# Designing a nanobody against an AraC/XylS-type helix-turn-helix protein

The target is a bacterial HTH AraC/XylS-type domain-containing protein, possibly just one domain of it: MLLSKSGDTLFNLADQEGRYGRIAAVLQEIHTNYSSTLNVADLANAANMSVSSFHTAFRNVTLESPIQYIKKVRLNKGRELICFQGKRVNEAADMVGYSSAAQFSREFKRQFNLAPKDAAHQAA

The starting binder is a 118-residue nanobody: EVQLQASGGGLVQPGGSLRLSCAASGITISLYEMSWYRQAPGKQREVVATIFVDGITEYQDSVEGRFTISRDMAKNTVYLQMNSLKPEDTAVYFCNAESVLTIGKEYWGQGTQVTVSS

Co-folded model of the target and the binder:
Amino acid sequence: MLLSKSGDTLFNLADQEGRYGRIAAVLQEIHTNYSSTLNVADLANAANMSVSSFHTAFRNVTLESPIQYIKKVRLNKGRELICFQGKRVNEAADMVGYSSAAQFSREFKRQFNLAPKDAAHQAA
Amino acid sequence: EVQLQASGGGLVQPGGSLRLSCAASGITISLYEMSWYRQAPGKQREVVATIFVDGITEYQDSVEGRFTISRDMAKNTVYLQMNSLKPEDTAVYFCNAESVLTIGKEYWGQGTQVTVSS
């Protein structure tokens, strides 16, 4: 019950903080479970938002779409597996939740401007 | 069955324009991140332009200001307007849809050839 002498303004601020708190909870879920099957519609539902509202709120917080953000998390972990744990490219792709090594490699290169095999070579 | 029907390619002189179309069936494009990719001979497929669910667009640096991605929800179709075409834009162009329901689940159209030469 968020009532005030200014009414609508304080209610709107409290509503915005609730939405951003729900986005923060979604971000924690993503960082905890990035390698599992994640579904953007399920994340939006968990935030009590439509898919459209979720995309807007998520981008306002992170400056990225939900799909871009999740892929960035997965690709950063994939790079760590390849560069610091010596995993093969196909193995790293699978470990971070990609079902296609070809998609992983394409998106890895997009993110880091370097193919996964070349990243492994540089770390050696 | 999901189908992405890409069309509009062709032969054009440098400085010319083409408009690619990607008509989708089996999905509603408003629930997908829609992209155009291109693949030149001997090169890897690369993203050219993306339109996100919220309508925001992103472009590869080499095409920004020359190419415009758009969508028509009523026709369930995504477009790529390509202006000021250069020989280095010569490639097979592919339409891609990535589901917001299952991350990493994507659909591809067959390519359409764009050739820029004098």

Numbering is sequential along each chain rather than by antibody convention. The target site combines nonpolar residues (Leu38, Val40, Ile67, Ile70), polar ones (His55, Ser65, Gln68) and charged ones (Arg59, Lys71, Arg106, Glu107, Arg110), mostly on helices.

Nothing here is measured in a lab: structures and outcomes alike are computer predictions. Each variant is made from, and compared with, the working design, the best so far. Substitutions are always in the binder.

## D54L

Problem: Does D54L, in CDR2, weaken predicted binding?

Solution: Yes, greatly. Binder Asp54 forms a salt bridge with target Arg59, and with leucine the model finds no reliable complex. Leucine cannot pair with a positive charge, which probably explains the loss.

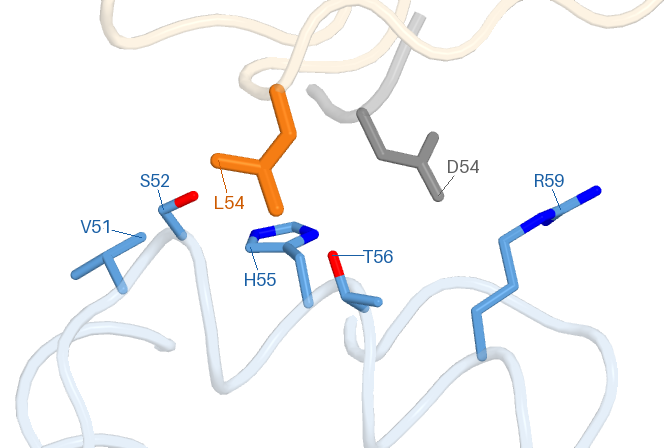
D54L near target His55 and Arg59, with the old side chain gray, the new one orange and target residues blue. These views use one predicted model apiece and draw its polar contacts as dashes; the text goes by what most predictions agree on, which may be fewer bonds.

## S99D

Problem: Does predicted binding get worse or better with S99D, in CDR3?

Solution: Most likely neither. Serine and aspartate both only graze target Ile67, so the added charge seems to find no partner. The working design keeps Ser99.

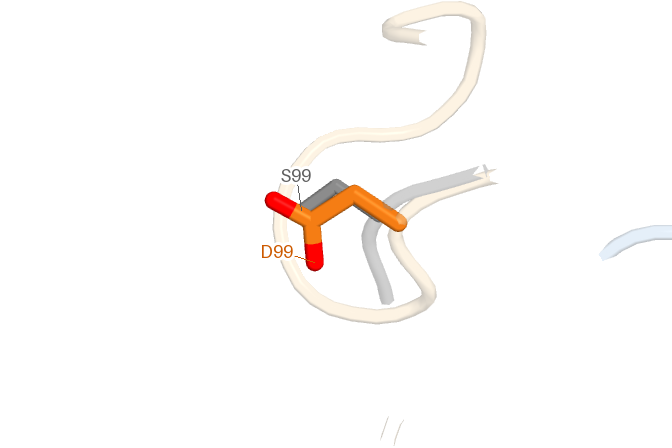
S99D, with no target residue close enough to draw.

## I103G

Problem: Should I103G, in CDR3, be considered a gain-of-binding variant?

Solution: No, it is predicted to lose much of its binding. Binder Ile103 rests against target Leu38, Val40 and Ile70 and shares a backbone hydrogen bond with Leu38. Glycine yields no dependable pose, plausibly because it leaves this hydrophobic patch uncovered and loosens the loop.

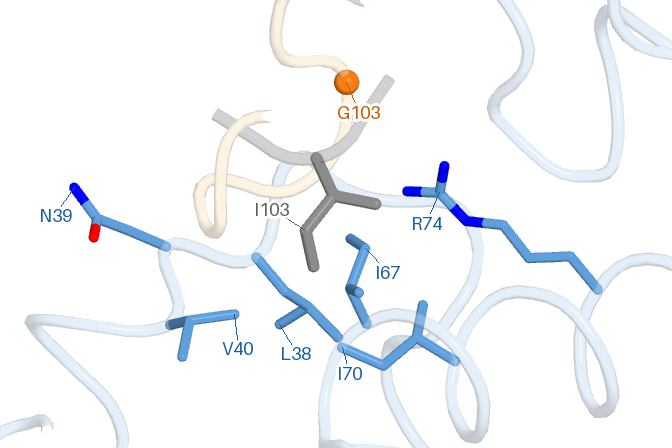
I103G beside target Leu38, Val40 and Ile70.

## E33N and F52E

Problem: Determine whether predicted binding rises after E33N in CDR1 and F52E in CDR2.

Solution: No, it falls steeply. Binder Glu33 hydrogen-bonds to target Ser65 and touches Ile67, while binder Phe52 lies against target Ser65 and Gln68. Shortening one and replacing the other's ring with a charge leaves the placement uncertain. This variant cannot separate the two effects.

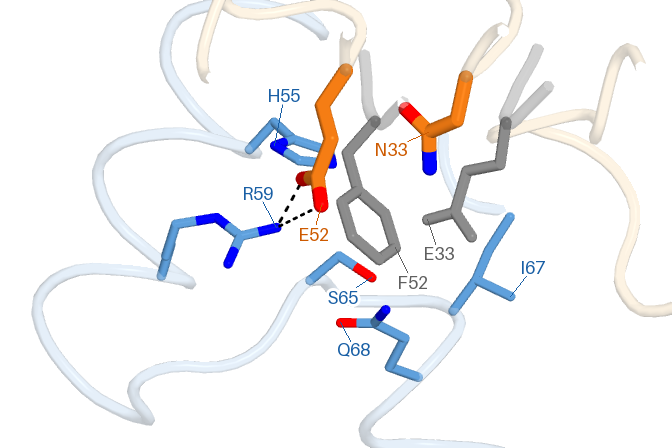
E33N and F52E near target Ser65, Ile67 and Gln68.

## F52S

Problem: Evaluate the effect of F52S on predicted affinity.

Solution: It decreases sharply, and no convincing complex emerges. Serine is probably too small to replace the ring's broad contact with target Ser65 and Gln68.

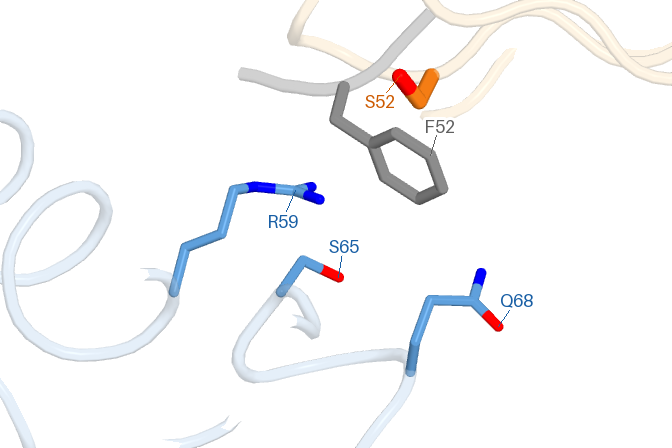
F52S with target Arg59, Ser65 and Gln68.

## S99K

Problem: How does S99K look for binding?

Solution: Poor; predicted binding deteriorates badly, with no settled pose. Binder Ser99 scarcely meets the target, so lost contacts do not explain this. Since aspartate is tolerated, lysine's length or its positive charge near a basic site may be responsible.

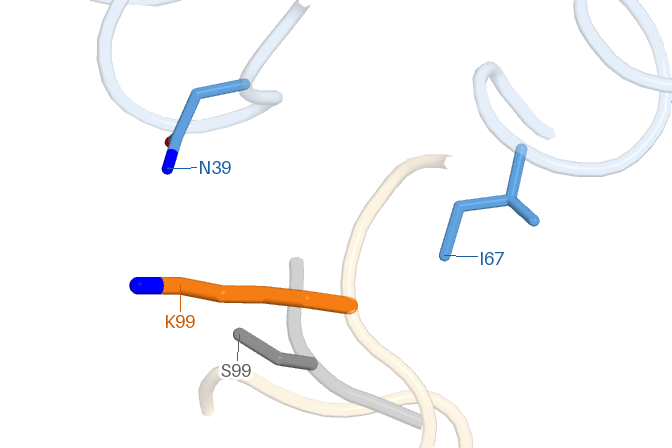
S99K near target Asn39 and Ile67.

## V53S and E58W

Problem: Do V53S and E58W, both in CDR2, weaken predicted binding?

Solution: Yes, severely. Binder Val53 leans on target His55, while binder Glu58 only brushes target Arg59 and Gln68. The variant cannot be placed reliably. Lost nonpolar contact, tryptophan's bulk or the removed negative charge could each contribute.

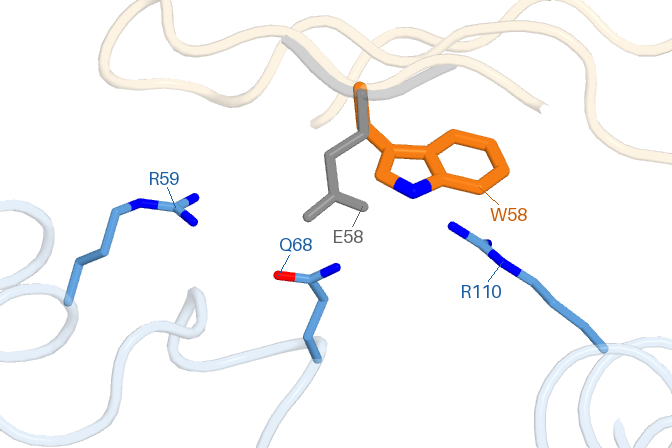
E58W laid onto the earlier design's pose, near target Arg59, Gln68 and Arg110.

## T50A

Problem: Does predicted binding get worse or better with T50A, in CDR2?

Solution: Much worse, most likely, and the pose becomes uncertain. Binder Thr50 makes only a glancing contact with target Arg110, too little to explain the result. It may help hold the binder's own surface in shape.

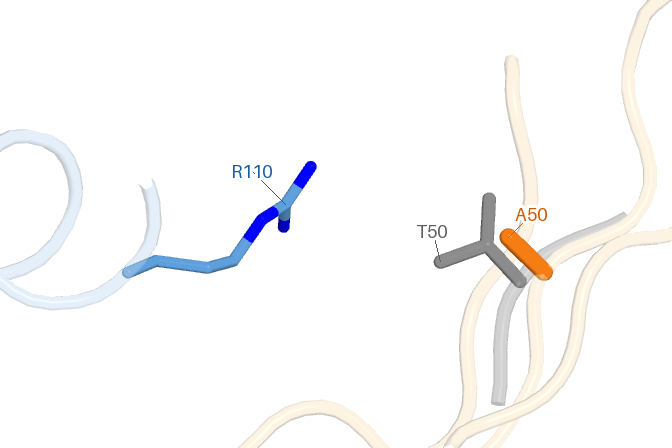
T50A with target Arg110.

## F52R

Problem: Should F52R be considered a gain-of-binding variant?

Solution: No, the predicted loss is large, with no trustworthy pose. Arginine is big but flexible, and brings positive charge near target Arg59. Together with the serine result, this suggests that target Ser65 and Gln68 suit a flat, uncharged ring.

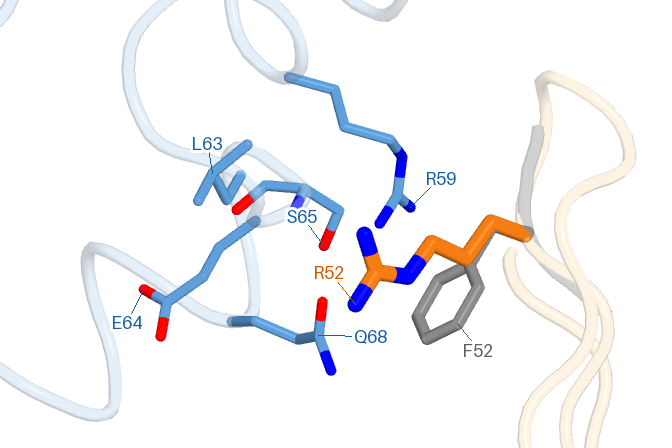
F52R laid onto the earlier design's pose, near target Arg59, Ser65 and Gln68.

## E33Y and I103T

Problem: Determine whether predicted binding rises after E33Y and I103T.

Solution: No, it falls a long way, and no clear complex forms. Tyrosine replaces the carboxylate that bonds to target Ser65, while threonine brings a hydroxyl to the hydrophobic patch at target Leu38, Val40 and Ile70. Either could be at fault.

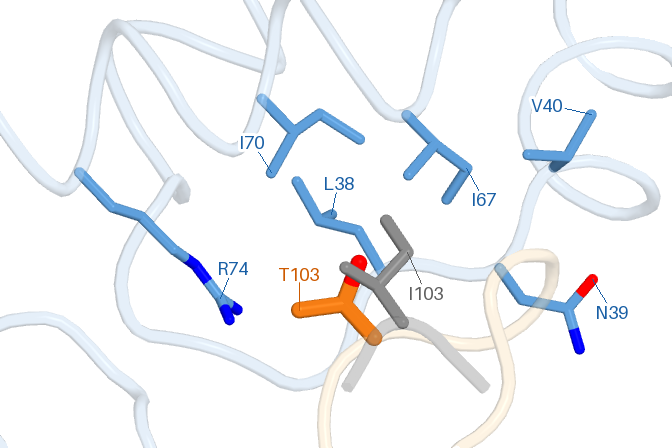
I103T beside target Leu38, Val40 and Ile70.

## I56Y and T57K

Problem: Evaluate the effect of I56Y and T57K, both in CDR2, on predicted affinity.

Solution: It increases. Binder Tyr56 lies against target Arg59, as isoleucine did, and an aromatic ring can stack favorably on arginine. Binder position 57 has no lasting target contact before or after. Tyrosine is the easier explanation, but neither substitution is tested alone. Both enter the working design.

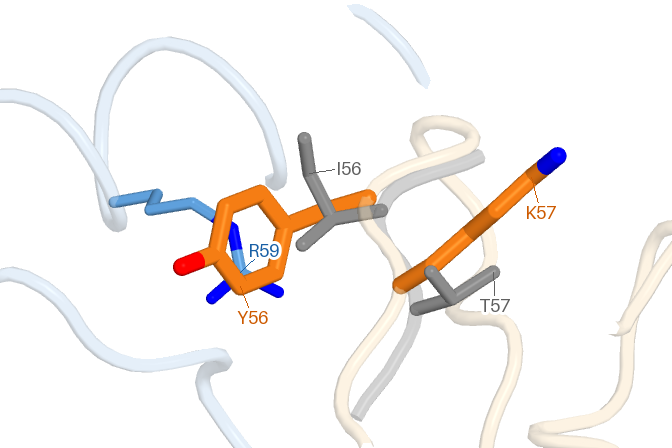
I56Y and T57K with target Arg59.

## E33V

Problem: How does E33V look for binding?

Solution: Poor; predicted binding drops heavily, leaving no reliable pose. Valine might still touch target Ile67 but cannot hydrogen-bond to target Ser65. Glutamate's reach and charge both seem useful, which also fits the variants containing asparagine or tyrosine here.

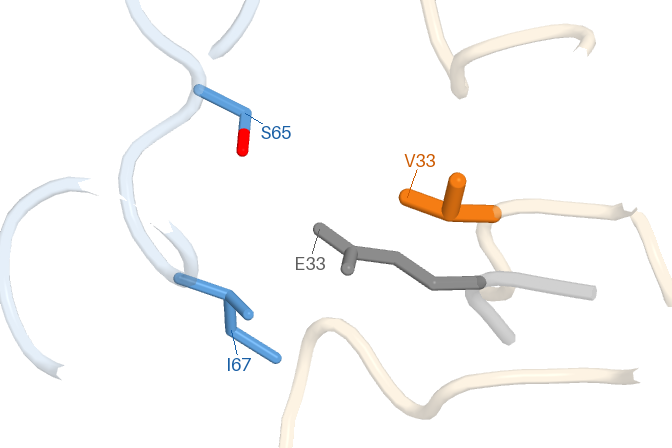
E33V near target Ser65 and Ile67.

## I103V

Problem: Does I103V weaken predicted binding?

Solution: No, it strengthens it greatly. In the working design, binder Ile103 touches target Leu38, Val40, Ile67 and Ile70 but no longer shows its backbone hydrogen bond to Leu38. Valine keeps the Leu38 and Ile70 contacts and restores that bond, while binder Phe52 gains contact with target Arg59. One carbon fewer may let the loop sit closer while retaining the hydrophobic cover glycine lacks. Val103 is carried forward.

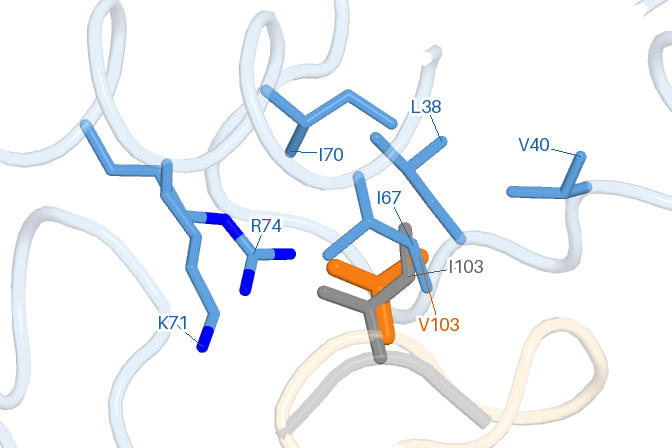
I103V among target Leu38, Val40, Ile67 and Ile70.

## V100E

Problem: Does predicted binding get worse or better with V100E, in CDR3?

Solution: Better, most likely. Like valine, binder Glu100 shares a backbone hydrogen bond with target Val40 and touches Val40 and Ile67. It also reaches target His55 and hydrogen-bonds to it, a plausible source of the gain.

Other contacts shift too. Binder Glu33 gains a hydrogen bond to target Gln68 as binder Glu58 loses one. Binder Val103 adds contact with target Ile67 and a backbone hydrogen bond to target Arg74, while binder Phe52 and Asp54 leave target Arg59 and His55, respectively. Glu100 joins the working design.

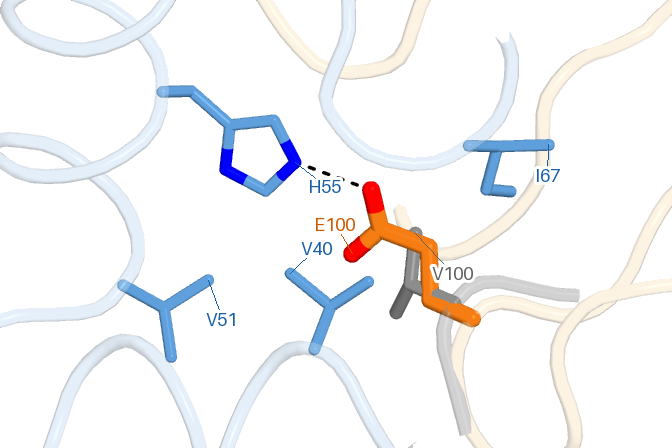
V100E with target Val40, His55 and Ile67.

## L101M

Problem: Should L101M, in CDR3, be considered a gain-of-binding variant?

Solution: No, it loses a great deal of predicted binding. Binder Leu101 only skims target Leu38 and Asn39, whereas methionine settles against target Val40, Ala41 and Val51 and bonds to Val40 through the backbone.

Elsewhere, binder Glu33 trades target Ser65 and Ile67 for a salt bridge with Lys71. Target Arg110 loses its hydrogen bond to binder Tyr37 and engages binder Thr50 and Glu58. Methionine's extra contacts apparently come with a shift into a poorer overall fit, so Leu101 stays.

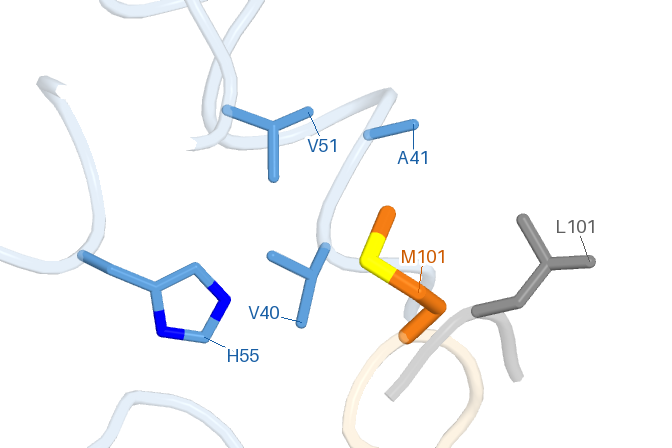
L101M, with the old binder laid onto the new pose, near target Val40, Ala41 and Val51.

## E106R

Problem: Determine whether predicted binding rises after E106R, in CDR3.

Solution: No, it falls sharply. Binder Glu106 touches target Gln103 and forms a salt bridge with target Arg106, despite the nearby target Glu107. Arginine pairs with Glu107 instead, but gives up both contacts and approaches target Lys71 and Arg110. Repulsion from these positive charges probably outweighs the new bridge.

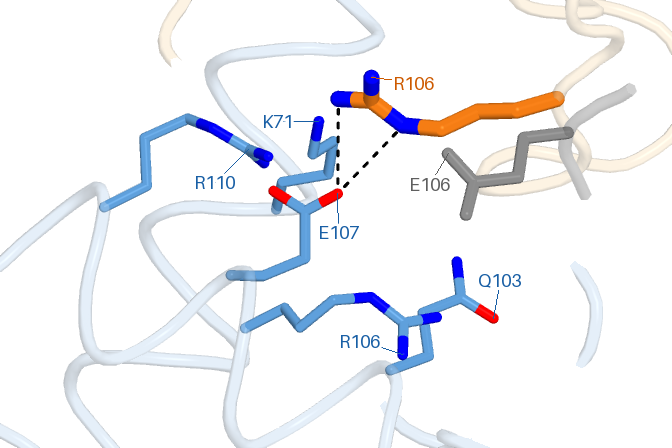
E106R among target Lys71, Gln103, Arg106, Glu107 and Arg110.

## D54Y

Problem: Evaluate the effect of D54Y on predicted affinity.

Solution: It decreases greatly, with no credible pose. Tyrosine, like leucine, removes the salt bridge to target Arg59. A ring suits binder position 56 beside the same arginine, but position 54 appears to need the charge.

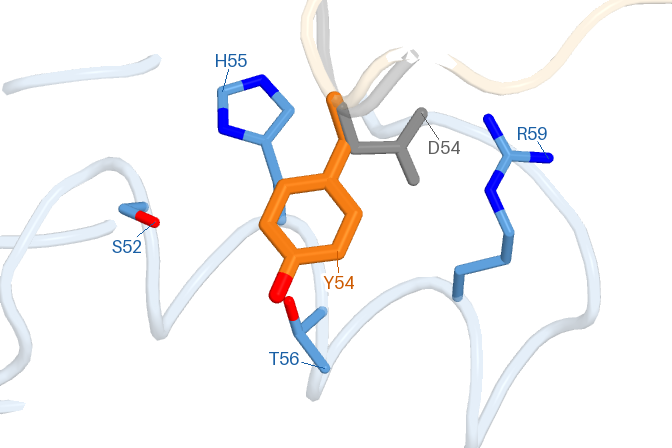
D54Y laid onto the earlier design's pose, near target His55 and Arg59.

## The resulting design

The best design carries I56Y, T57K, V100E and I103V: EVQLQASGGGLVQPGGSLRLSCAASGITISLYEMSWYRQAPGKQREVVATIFVDGYKEYQDSVEGRFTISRDMAKNTVYLQMNSLKPEDTAVYFCNAESELTVGKEYWGQGTQVTVSS

Its modelled interface is confident, and it is predicted to bind far better than the starting nanobody.

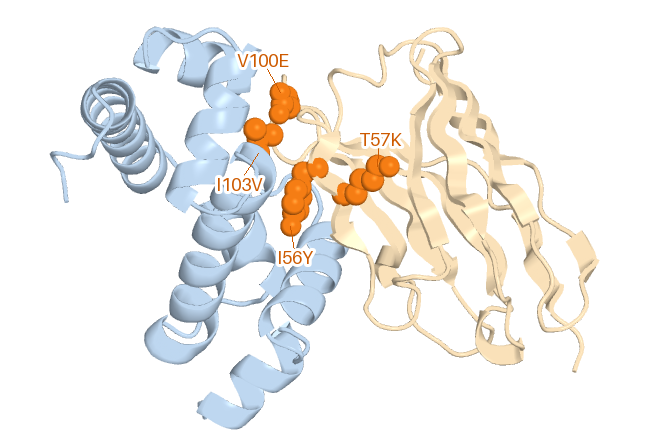
The whole final complex, with the target pale blue, the binder pale orange and side chains that differ from the start as orange spheres.

## What this target wants from a binder

The predictions favor a CDR3 whose backbone bonds to target Leu38 and Val40, with a compact hydrophobic valine at binder position 103 and a glutamate at 100 reaching target His55.

They also favor acidic partners for the target's positive charges: binder Asp54 for Arg59, Glu106 for Arg106 and, though never varied, Glu98 for Lys71. Binder Glu33 and the Phe52 ring cover target Ser65 and Gln68. Binder Tyr56 suits target Arg59, although its predicted benefit cannot be separated from that of Lys57.

The predictions argue against removing the acids at binder positions 33, 54 and 106, replacing Phe52 with small or charged residues, or stripping position 103 to glycine. Lightly contacting positions also need care: alanine at 50, lysine at 99 and methionine at 101 are all expected to weaken binding greatly.